# Mapping a Minibinder Interface on a DUF192 Domain-Containing Protein

## The starting design and how it sits

The target is a DUF192 domain-containing protein from Nostocales, and the binder is a 92-residue minibinder. Both the structures and the binding outcomes described here are predictions computed from modelled complexes of the two chains, not measurements.

Target sequence: MFCLSFKINPYVIALKTTQVIGPVLGLSLIFGVVGNWYLQNSPQQLPLKYQLTRAKQTIYLELAEKPEELYKGLKFRSDLAKNKGMLFNLGRQYKNVGFWMYQVKIPLDIIYLNDGVVTKVVNNAIPCSKQPCSIYYATSATHVLELRAGQANQLHIQSGVKLKLSKHNSGVRSQGSGAMP

Starting binder sequence: MEKAFARFIVALQRGDVEAVRKVIEEVKDLSEVTEEDEEIILEAVARVERDEDYLLSEEEVEAMLRLFPKEPFPFQKNKNGRYFNPAYGGAQ

Backbone model:
């Protein structure tokens, strides 16, 4: 790619190039480090694979299952709509399940589940930007559900309730289209 | 890096000894972890697997820090000088 600028003495070009290459390489390394830091500190977006139906409302749920997804969760998320949440599938029942709000920017309701049955609700868990952060333990859980703070109360979610969780499929079913002329 | 650390944190919480062993094998050549540190870490995970004790000693924490020296472990010390097992991190 040729420069579009002025007639320049070869010595001046060599000096300018040397003076620019050093700082450019330094800035590229800095941008590489900053870019990587930014990606590690950004929110994730996961597919809405499940839904909760309760109190004549439908809440669409992102599903976290992989270790990376379970670890990141809703960290760095700047907003969570009232009709959205995240379902954490732990894979089986585990004991002493701890969840915390480190690097979470919005208050959340944390709902612990054993096979769809609510065992503990933490209402209005407060964001925590700097350690130490509180850890909210449940005796056991198969899943954890996180909703925008206040939604557990609005949906009447409390210990002992069985939640109706179902797969969220857009359900692309042919509606007579195959019979069209 | 971040993916191995996430797998480690989740495996530790689950008491998944084999998952922890695999993570150690993946990263040990890039770390200052010793063979003694590996045994210390694996015993801590085995205690969780056996449902015996979910708290970590300072020695166990130091071994984990040598395995992942640049990762932000969410260690929190209790009144007796032991550490809570790292939570599922940013489970929001």
């Amino acid at each position: 790619m040729f420069c579009l600028s002025f007639k320049i003495n070869p010595y001046v070009i060599a000096l300018k190039t040397t003076q620019v290459i050093g700082p450019v390489l330094g800035l590229s390394l800095i941008f590489g480090v900053v870019g990587n830091w930014y990606l590690q500190n950004s929110p994730q977006q996961l597919p809405l694979k499940y839904q909760l139906t309760r109190a004549k409302q439908t809440i669409y749920l992102e599903l976290a299952e992989k270790p990376e997804e379970l670890y990141k969760g809703l960290k760095f998320r700047s907003d969570l709509a009232k009709n959205k949440g995240m379902l954490f599938n732990l894979g089986r029942q585990y004991k002493n399940v701890g969840f915390w709000m480190y690097q979470v920017k919005i208050p959340l309701d944390i709902i612990y589940l054993n096979d769809g049955v609510v065992t503990k609700v933490v209402n209005n868990a407060i964001p925590c930007s700097k350690q130490p952060c509180s850890i909210y333990y449940a005796t056991s859980a198969t899943h954890v559900l996180e909703l925008r703070a206040g939604q557990a109360n609005q949906l009447h979610i409390q210990s002992g309730v069985k939640l109706k969780l179902s797969k969220h499929n857009s359900g692309v079913r042919s509606q007579g289209s195959g019979a069209m002329p | 890096m971040e993916k191995a650390f996430a797998r480690f944190i989740v495996a530790l919480q689950r008491g998944d000894v084999e998952a922890v062993r695999k993570v150690i094998e993946e990263v040990k050549d890039l770390s200052e972890v010793t063979e003694e540190d590996e045994e210390i870490i694996l015993e801590a995970v085995a205690r969780v697997e056996r449902d015996e004790d979910y708290l970590l000693s300072e020695e166990e924490v130091e071994a984990m820090l040598r395995l992942f020296p640049k990762e932000p472990f969410p260690f929190q010390k209790n009144k007796n000088g032991r550490y809570f097992n790292p939570a599922y991190g940013g489970a929001q």

In the starting model, the binder grips the target with two separate regions. The first is helix 1. Phe5, Ala6 and Ile9 of the binder lie against the target's Tyr71, while Val10 rests on the target's Pro67 and Leu70. Binder Arg14, further along the helix, hydrogen-bonds to the backbone of the target's Leu90 and lies against its Tyr94.

The second region is the long C-terminal loop. Binder Pro74 and Ala87 meet the target's Trp100, and Tyr88 sits between the target's Val97 and Phe99, with a backbone-to-backbone hydrogen bond to Gly98. The last residue, Gln92, reaches the target's Phe88 and Glu146. Between these regions, binder Asp51 forms a salt bridge with the target's Lys95.

Each candidate below carries one substitution and is compared with the parent, the best design up to that point.

## The chain end, the 71 loop and the first turn of helix 1

The first candidate places serine at Gln92, the binder's final residue, whose side chain lies against the target's Phe88 and Glu146. The modelled interface improves, and this candidate becomes the parent. Ser92 now pairs backbone to backbone with the target's Trp100, touches Ile110, and reaches Glu146 with hydrogen bonds from both its backbone and its side chain. A short, polar side chain probably lets the chain end settle close to the target while still satisfying the glutamate.

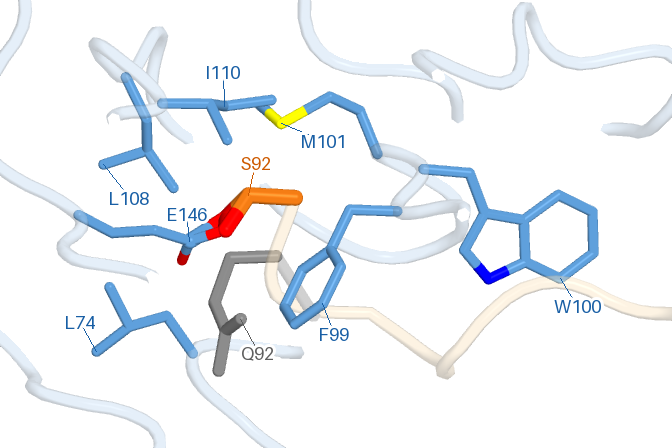
Close-up of serine in place of Gln92, with the old side chain in gray, the new one in orange and target residues, including Trp100, Ile110 and Glu146, in blue. Here and below, any dashes link polar atoms that lie close in one sampled model; the text counts only contacts that most of the models share.

The next candidate has tyrosine in place of Glu71, a loop residue of the binder with no steady contact to the target. It is predicted to bind more weakly, and the parent stays. Tyr71 of the binder finds no steady partner either, so the contacts do not explain the loss.

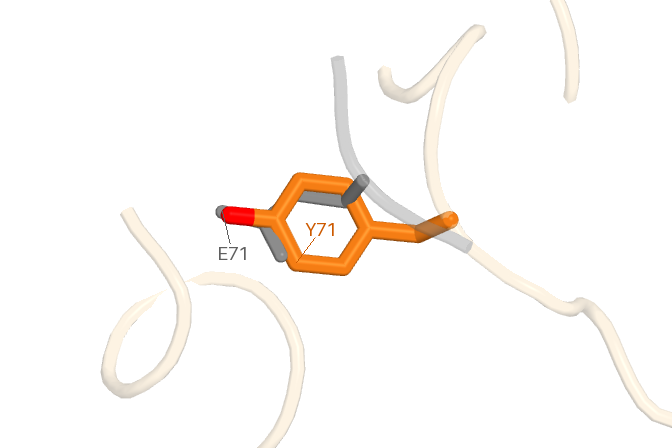
Close-up of tyrosine in place of Glu71, where no target residue is close enough to be drawn.

At the start of helix 1, lysine replaces Glu2, which rests against the target's Gln40. The result is a predicted loss, and the substitution is dropped. Lys2 touches the same glutamine, so the contact itself survives. What changes is the charge, from negative to positive, and the target's Lys72 is nearby; repulsion between the two lysines is a plausible cause.

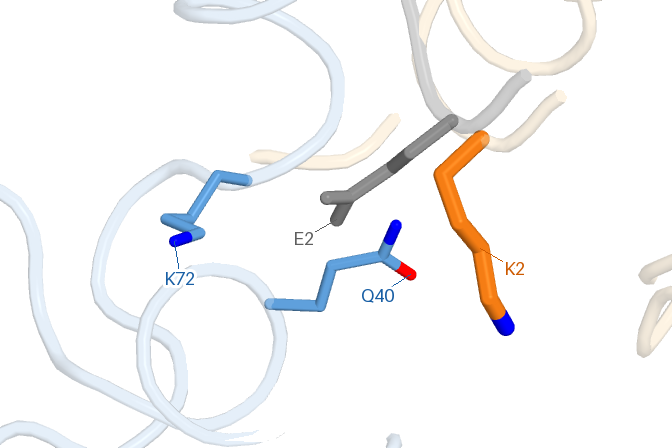
Close-up of lysine in place of Glu2, with the target's Gln40 and Lys72.

Back at the chain end, arginine takes the place of Ser92, the residue now bonded to the target's Trp100 and Glu146. This candidate is predicted to bind more weakly than the parent, which is kept. The serine's contacts are all gone. Arg92 instead hydrogen-bonds to the backbone of the target's Leu70 and lies against Tyr71 and Lys75. The long, positively charged side chain seems poorly matched to this spot, particularly with a lysine beside it.

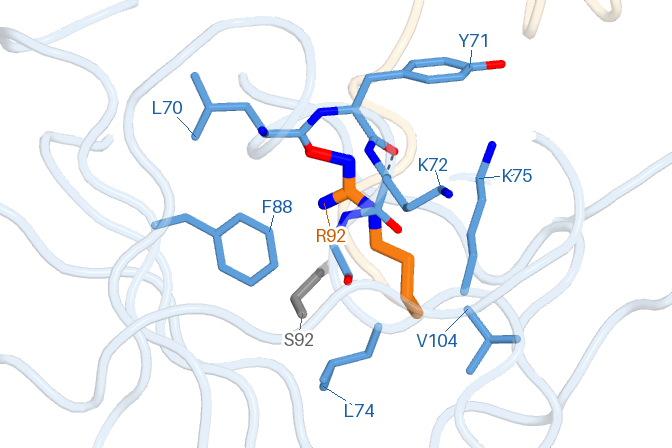
Close-up of arginine in place of Ser92, with the old binder laid onto the new pose and target residues including Leu70, Tyr71 and Lys75.

## The proline-rich loop, the tail and the helix face

Pro72 of the binder sits in the loop leading to the tail and makes only slight contact with the target's Tyr71 and Gln131. Here leucine replaces it. The modelled interface deteriorates sharply, and the parent is unchanged. Leu72 keeps a faint touch on Tyr71, and binder Arg14 even gains a hydrogen bond to the target's Tyr94. The contacts therefore do not account for so large a drop, although losing proline's rigidity may loosen the loop.

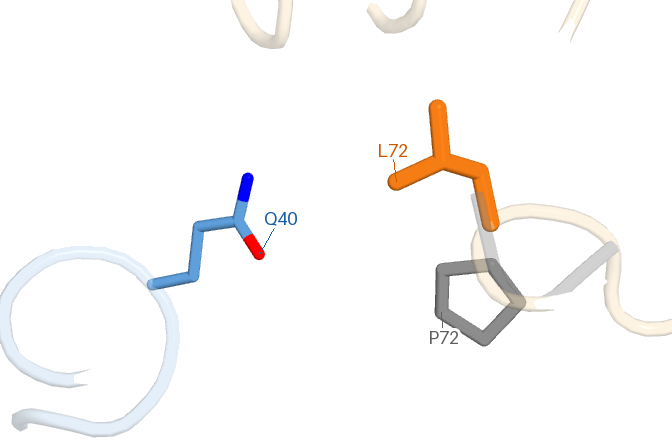
Close-up of leucine in place of Pro72, with the target's Gln40.

The following candidate puts proline at Ala91, next to the chain end, where the alanine lies against the target's Leu74, Phe88 and Glu146. A predicted loss follows, and the alanine is retained. Pro91 touches Phe88 and Phe99, and binder Gly89 gains a backbone hydrogen bond to Trp100, but binder Ala87 loses its contacts with the target's Phe99, Trp100 and Ile135. The stiff proline ring may pull the tail out of its preferred path.

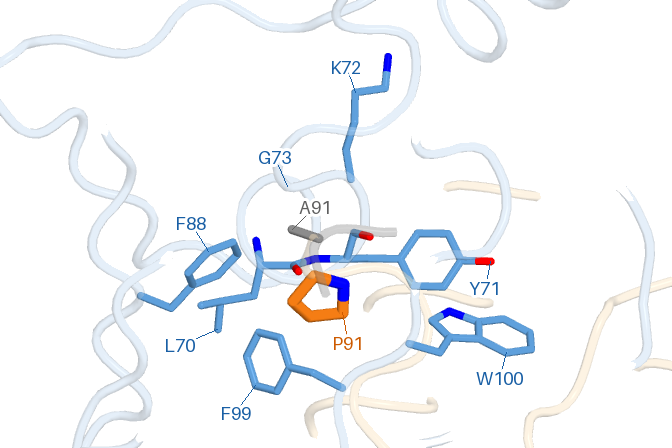
Close-up of proline in place of Ala91, with target residues including Phe88, Phe99 and Trp100.

On helix 1, proline replaces Ala6, which sits against the target's Glu68 and Tyr71. Predicted binding is about level with the parent, so the parent remains. Pro6 keeps both contacts. Elsewhere, binder Glu2, Asp51 and Tyr54 lose their contacts with the target's Gln40, Lys95 and Asn96, while binder Glu52 meets Lys95 and Gln76 reaches Ile135 and Tyr137. These gains and losses may simply offset one another.

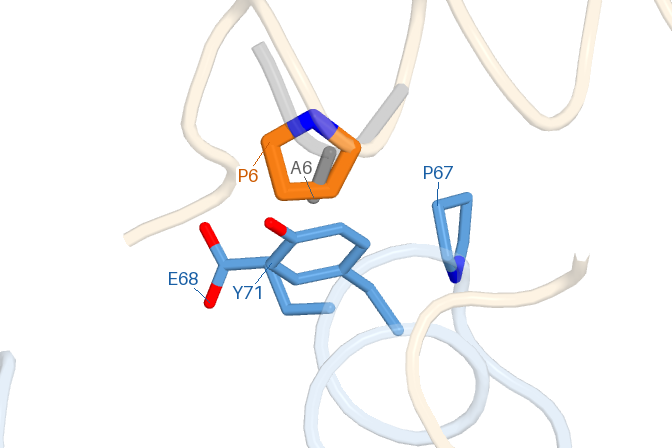
Close-up of proline in place of Ala6, with the target's Pro67, Glu68 and Tyr71.

Tyr88 of the binder is among the most connected loop residues: it lies against the target's Leu70, Leu90, Val97 and Phe99 and bonds through its backbone to Gly98 and Trp100. With asparagine in its place, the candidate is predicted to bind far more weakly, and it is set aside. The binder shifts in its pose. Asn88 keeps Val97 and the Gly98 pairing and hydrogen-bonds to the backbone of Lys95 and Asn96, but the other nonpolar contacts disappear, as do those of binder Ala87. A small polar side chain probably cannot replace an aromatic ring among so many nonpolar neighbours.

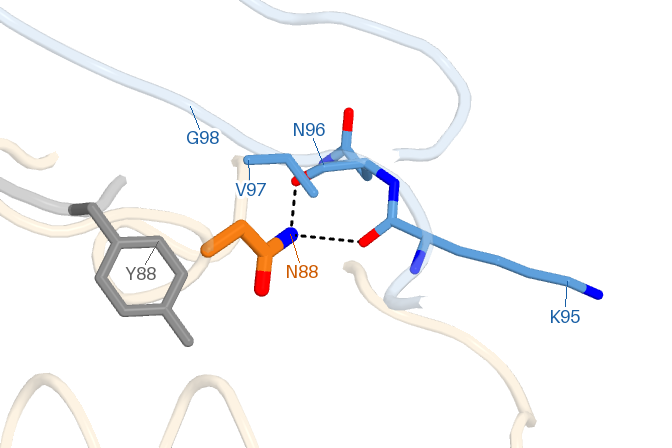
Close-up of asparagine in place of Tyr88, with the old binder laid onto the new pose and the target's Lys95, Asn96, Val97 and Gly98.

Asparagine is also placed at Phe73, a loop residue whose contact is a backbone hydrogen bond to the target's Gln131. The predicted outcome is essentially unchanged, and the parent carries on. Asn73 makes the same bond, while binder Glu2 gains contact with Tyr71 and Gln76 with the backbone of Ile135. Since the backbone makes the bond at position 73, the identity of the side chain may matter little.

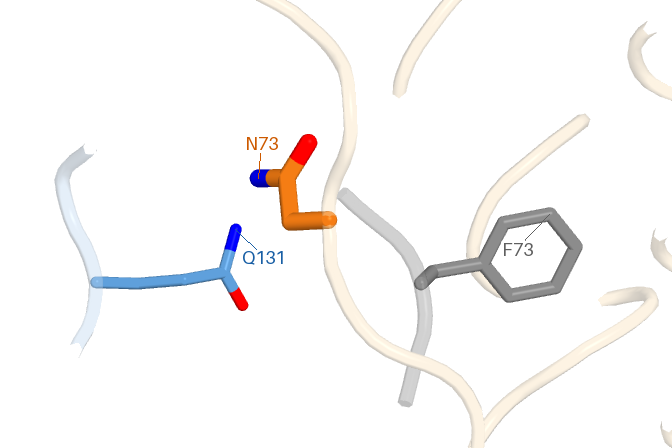
Close-up of asparagine in place of Phe73, with the target's Gln131.

## Residue 92, position 87 and the helix 1 face

Glycine now replaces Ser92, removing the side chain that bonds to the target's Glu146. The candidate shows a predicted loss, and serine stays. Gly92 keeps its backbone hydrogen bond to Glu146 but loses the pairing with Trp100 and the contact with Ile110; binder Gln13 picks up a bond to the backbone of Asn96. The missing hydroxyl and the floppier chain end are likely contributors.

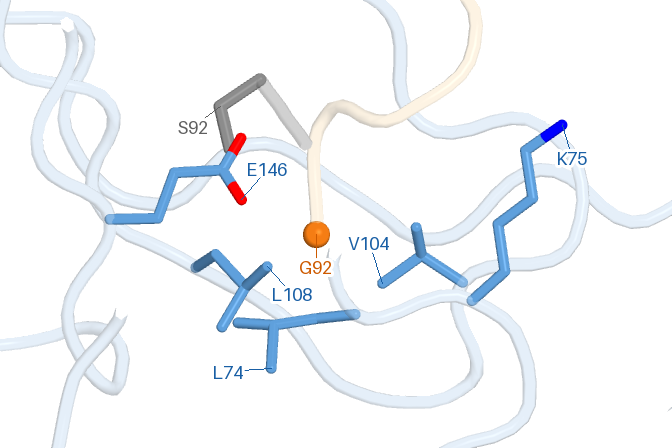
Close-up of glycine in place of Ser92, with the old binder laid onto the new pose and target residues including Lys75, Leu108 and Glu146.

Ala87 of the binder lies against the target's Phe99, Trp100 and Ile135, and the next candidate has proline there. It is predicted to bind more tightly, and it becomes the new parent. Pro87 keeps all three contacts and adds Gly98. The larger nonpolar ring probably covers more of this largely nonpolar patch.

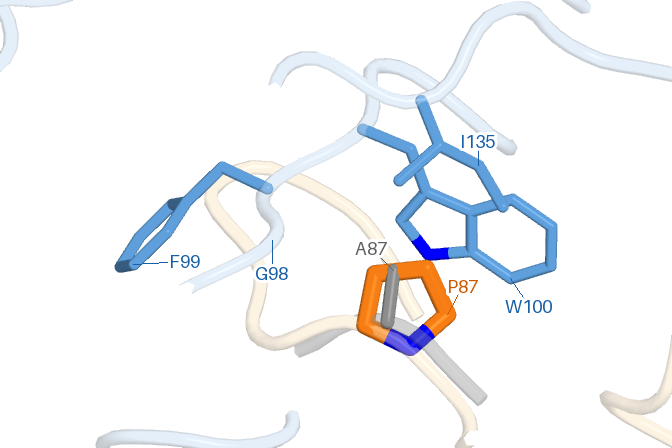
Close-up of proline in place of Ala87, with the target's Gly98, Phe99, Trp100 and Ile135.

In helix 1, tyrosine replaces Arg14, which hydrogen-bonds to the backbone of the target's Leu90 and lies against Tyr94. There is a large predicted loss, and the arginine is kept. Tyr14 preserves both contacts and adds one with Leu90's side, while binder Pro74 touches Trp100, so the contacts do not explain the result. One possibility is the loss of positive charge near the target's Glu65.

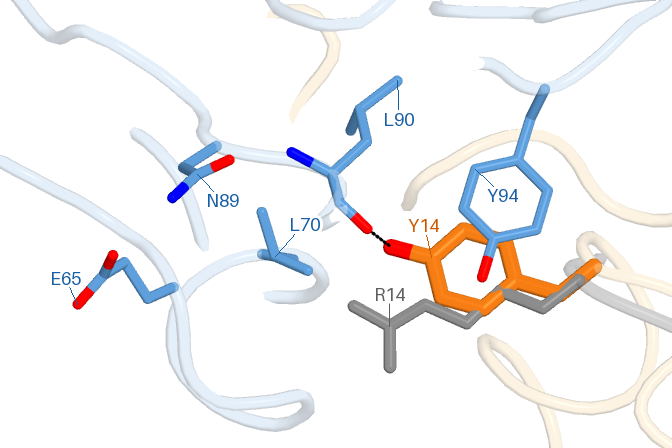
Close-up of tyrosine in place of Arg14, with target residues including Glu65, Leu90 and Tyr94.

One turn earlier, isoleucine replaces Val10, which sits on the target's Pro67 and Leu70. Predicted binding barely moves, and the parent holds. Ile10 adds Tyr71 to the same two contacts, and binder Pro74 gains Trp100, while Phe73 loses its bond to Gln131. Both side chains are nonpolar and similar in size, which fits the flat result.

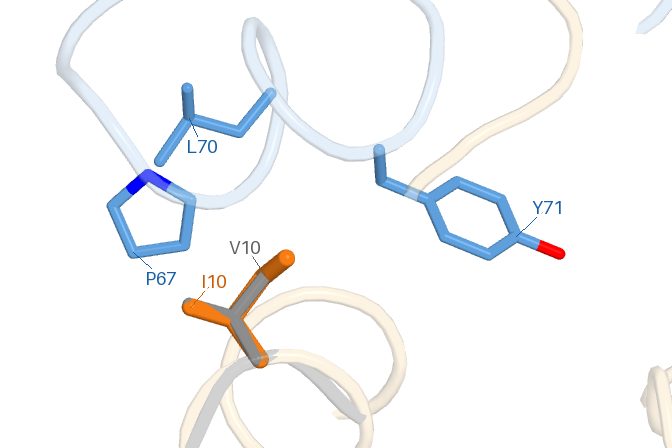
Close-up of isoleucine in place of Val10, with the target's Pro67, Leu70 and Tyr71.

## From the tail back to the helix start

Methionine is tried in place of Ser92. In the current parent model the serine only grazes the target's Tyr71 and Trp100, a reminder that the tail's modelled contacts vary. The modelled interface deteriorates, and serine remains. Met92 has backbone hydrogen bonds to Trp100 and Glu146 and lies against Glu146; nearby, binder Pro72 and Pro74 gain contacts with Tyr102 and Trp100, while Phe84 loses Ile135. A bulky nonpolar side chain beside a charged glutamate is a likely mismatch.

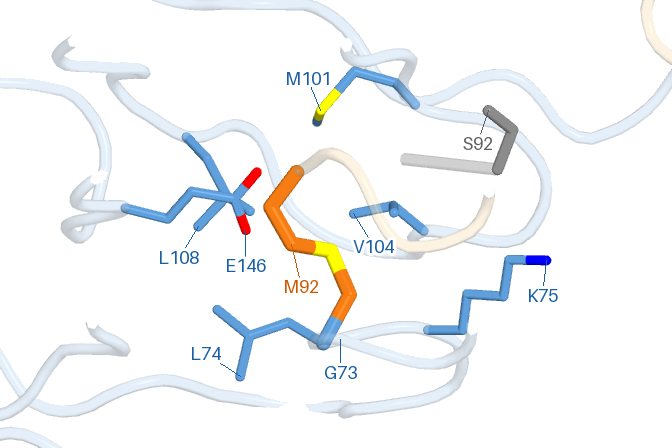
Close-up of methionine in place of Ser92, with the old binder laid onto the new pose and target residues including Met101, Leu108 and Glu146.

Gln76 of the binder lies against the target's Trp100 and Pro132, and its side chain hydrogen-bonds to the backbone of Cys133. Glutamate in its place brings a predicted loss, and the substitution is not carried forward. Glu76 retains only faint contact, with Ile135 and Tyr137. Binder Pro72, Pro74 and Asn85 gain contacts, and Phe84 loses one. The new negative charge is probably less welcome here than a neutral amide.

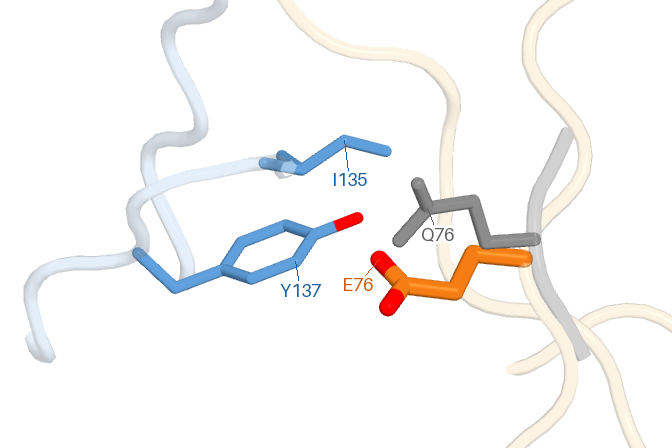
Close-up of glutamate in place of Gln76, with the old binder laid onto the new pose and the target's Ile135 and Tyr137.

Gly89, which pairs backbone to backbone with the target's Leu70, is replaced by glutamine. This candidate is predicted to bind more weakly, despite a wealth of new contacts, and the parent is retained. Gln89 keeps the pairing, touches Gly73, Phe99 and Val104, and hydrogen-bonds to Leu74, Trp100 and Glu146. Meanwhile binder Asp51 loses its salt bridge with Lys95, Tyr54 loses Asn96 and Phe73 loses Gln131. Fitting a bulky side chain into the tail may cost more than it returns.

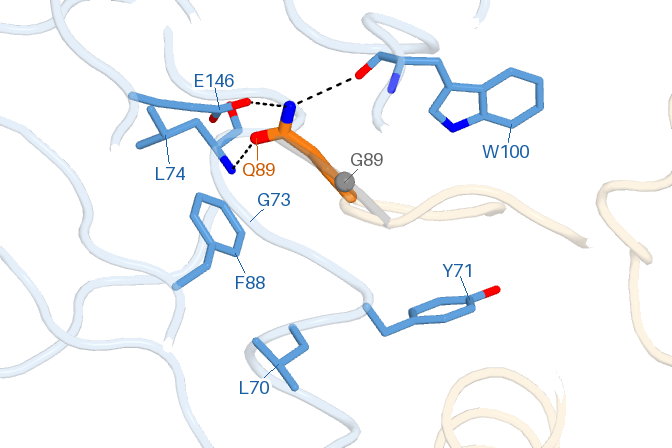
Close-up of glutamine in place of Gly89, with target residues including Leu70, Trp100 and Glu146.

The last candidate returns to Glu2, which touches the target's Gln40, and replaces it with tyrosine. A predicted gain results, and the substitution is kept. Tyr2 lies against both Gln40 and Tyr71. In the tail, binder Gly89 and Ala91 gain backbone hydrogen bonds to Tyr71 and Glu146, and the bond to Gln131 passes from Phe73 to Phe75. An aromatic ring suits a neighbouring tyrosine, and unlike lysine it brings no positive charge near Lys72.

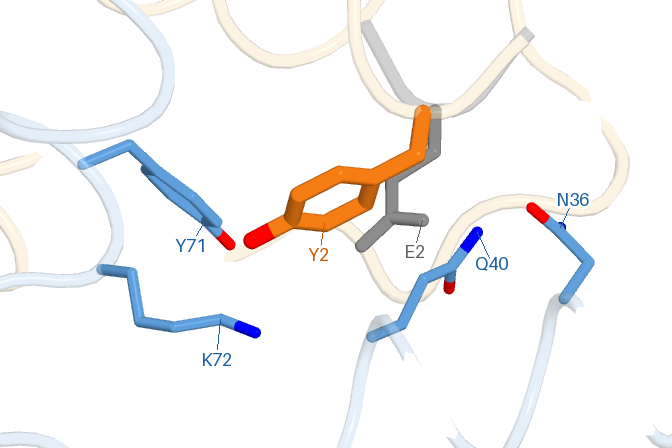
Close-up of tyrosine in place of Glu2, with the target's Asn36, Gln40, Tyr71 and Lys72.

## The final design

The best design combines tyrosine at position 2, proline at 87 and serine at 92. It is predicted to bind far more tightly than the starting design, and its modelled interface is confident.

Final binder sequence: MYKAFARFIVALQRGDVEAVRKVIEEVKDLSEVTEEDEEIILEAVARVERDEDYLLSEEEVEAMLRLFPKEPFPFQKNKNGRYFNPPYGGAS

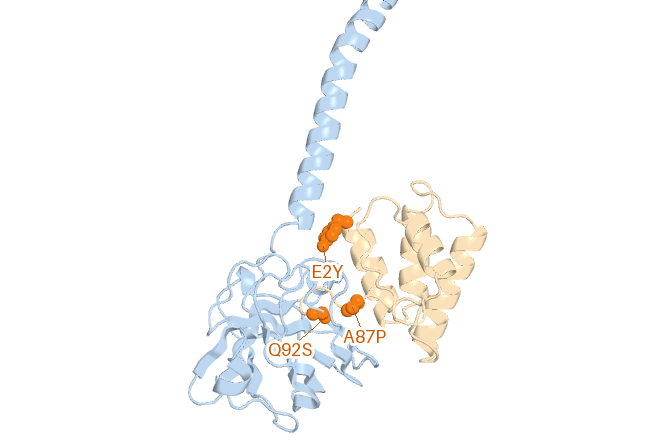
The whole final complex, with the target in pale blue, the binder in pale orange and the side chains that differ from the start as orange spheres.

## What this target wants from a binder

The predictions favor a nonpolar helix face over the target's Pro67, Leu70 and Tyr71. Phe5, Ile9 and Val10 supply it, and position 10 accepts valine or isoleucine equally. Position 6 tolerates alanine or proline. At position 2, an aromatic side chain is favored over either charge tried. Arginine is strongly preferred to tyrosine at 14, though the contacts do not show why.

In the loop, Tyr88 carries much of the nonpolar contact with the target's Val97 and Phe99, and a small polar replacement is best avoided. Proline is favored over alanine at 87, against Phe99, Trp100 and Ile135, but alanine over proline at 91, so rigidity helps only in the right place. Position 76 favors a neutral amide over a negative charge, and glycine at 89 is preferred to bulk.

At the chain end, serine outperforms glutamine, arginine, glycine and methionine in the predictions, which points to a side chain that is both small and polar. Its exact contacts shift between models, so that explanation remains tentative. Keeping Pro72 and Glu71 is also favored, for reasons the contacts leave open, while position 73 appears indifferent to the one change tried. Above all, more contacts do not guarantee a better prediction: glutamine at 89 gains many and still loses ground.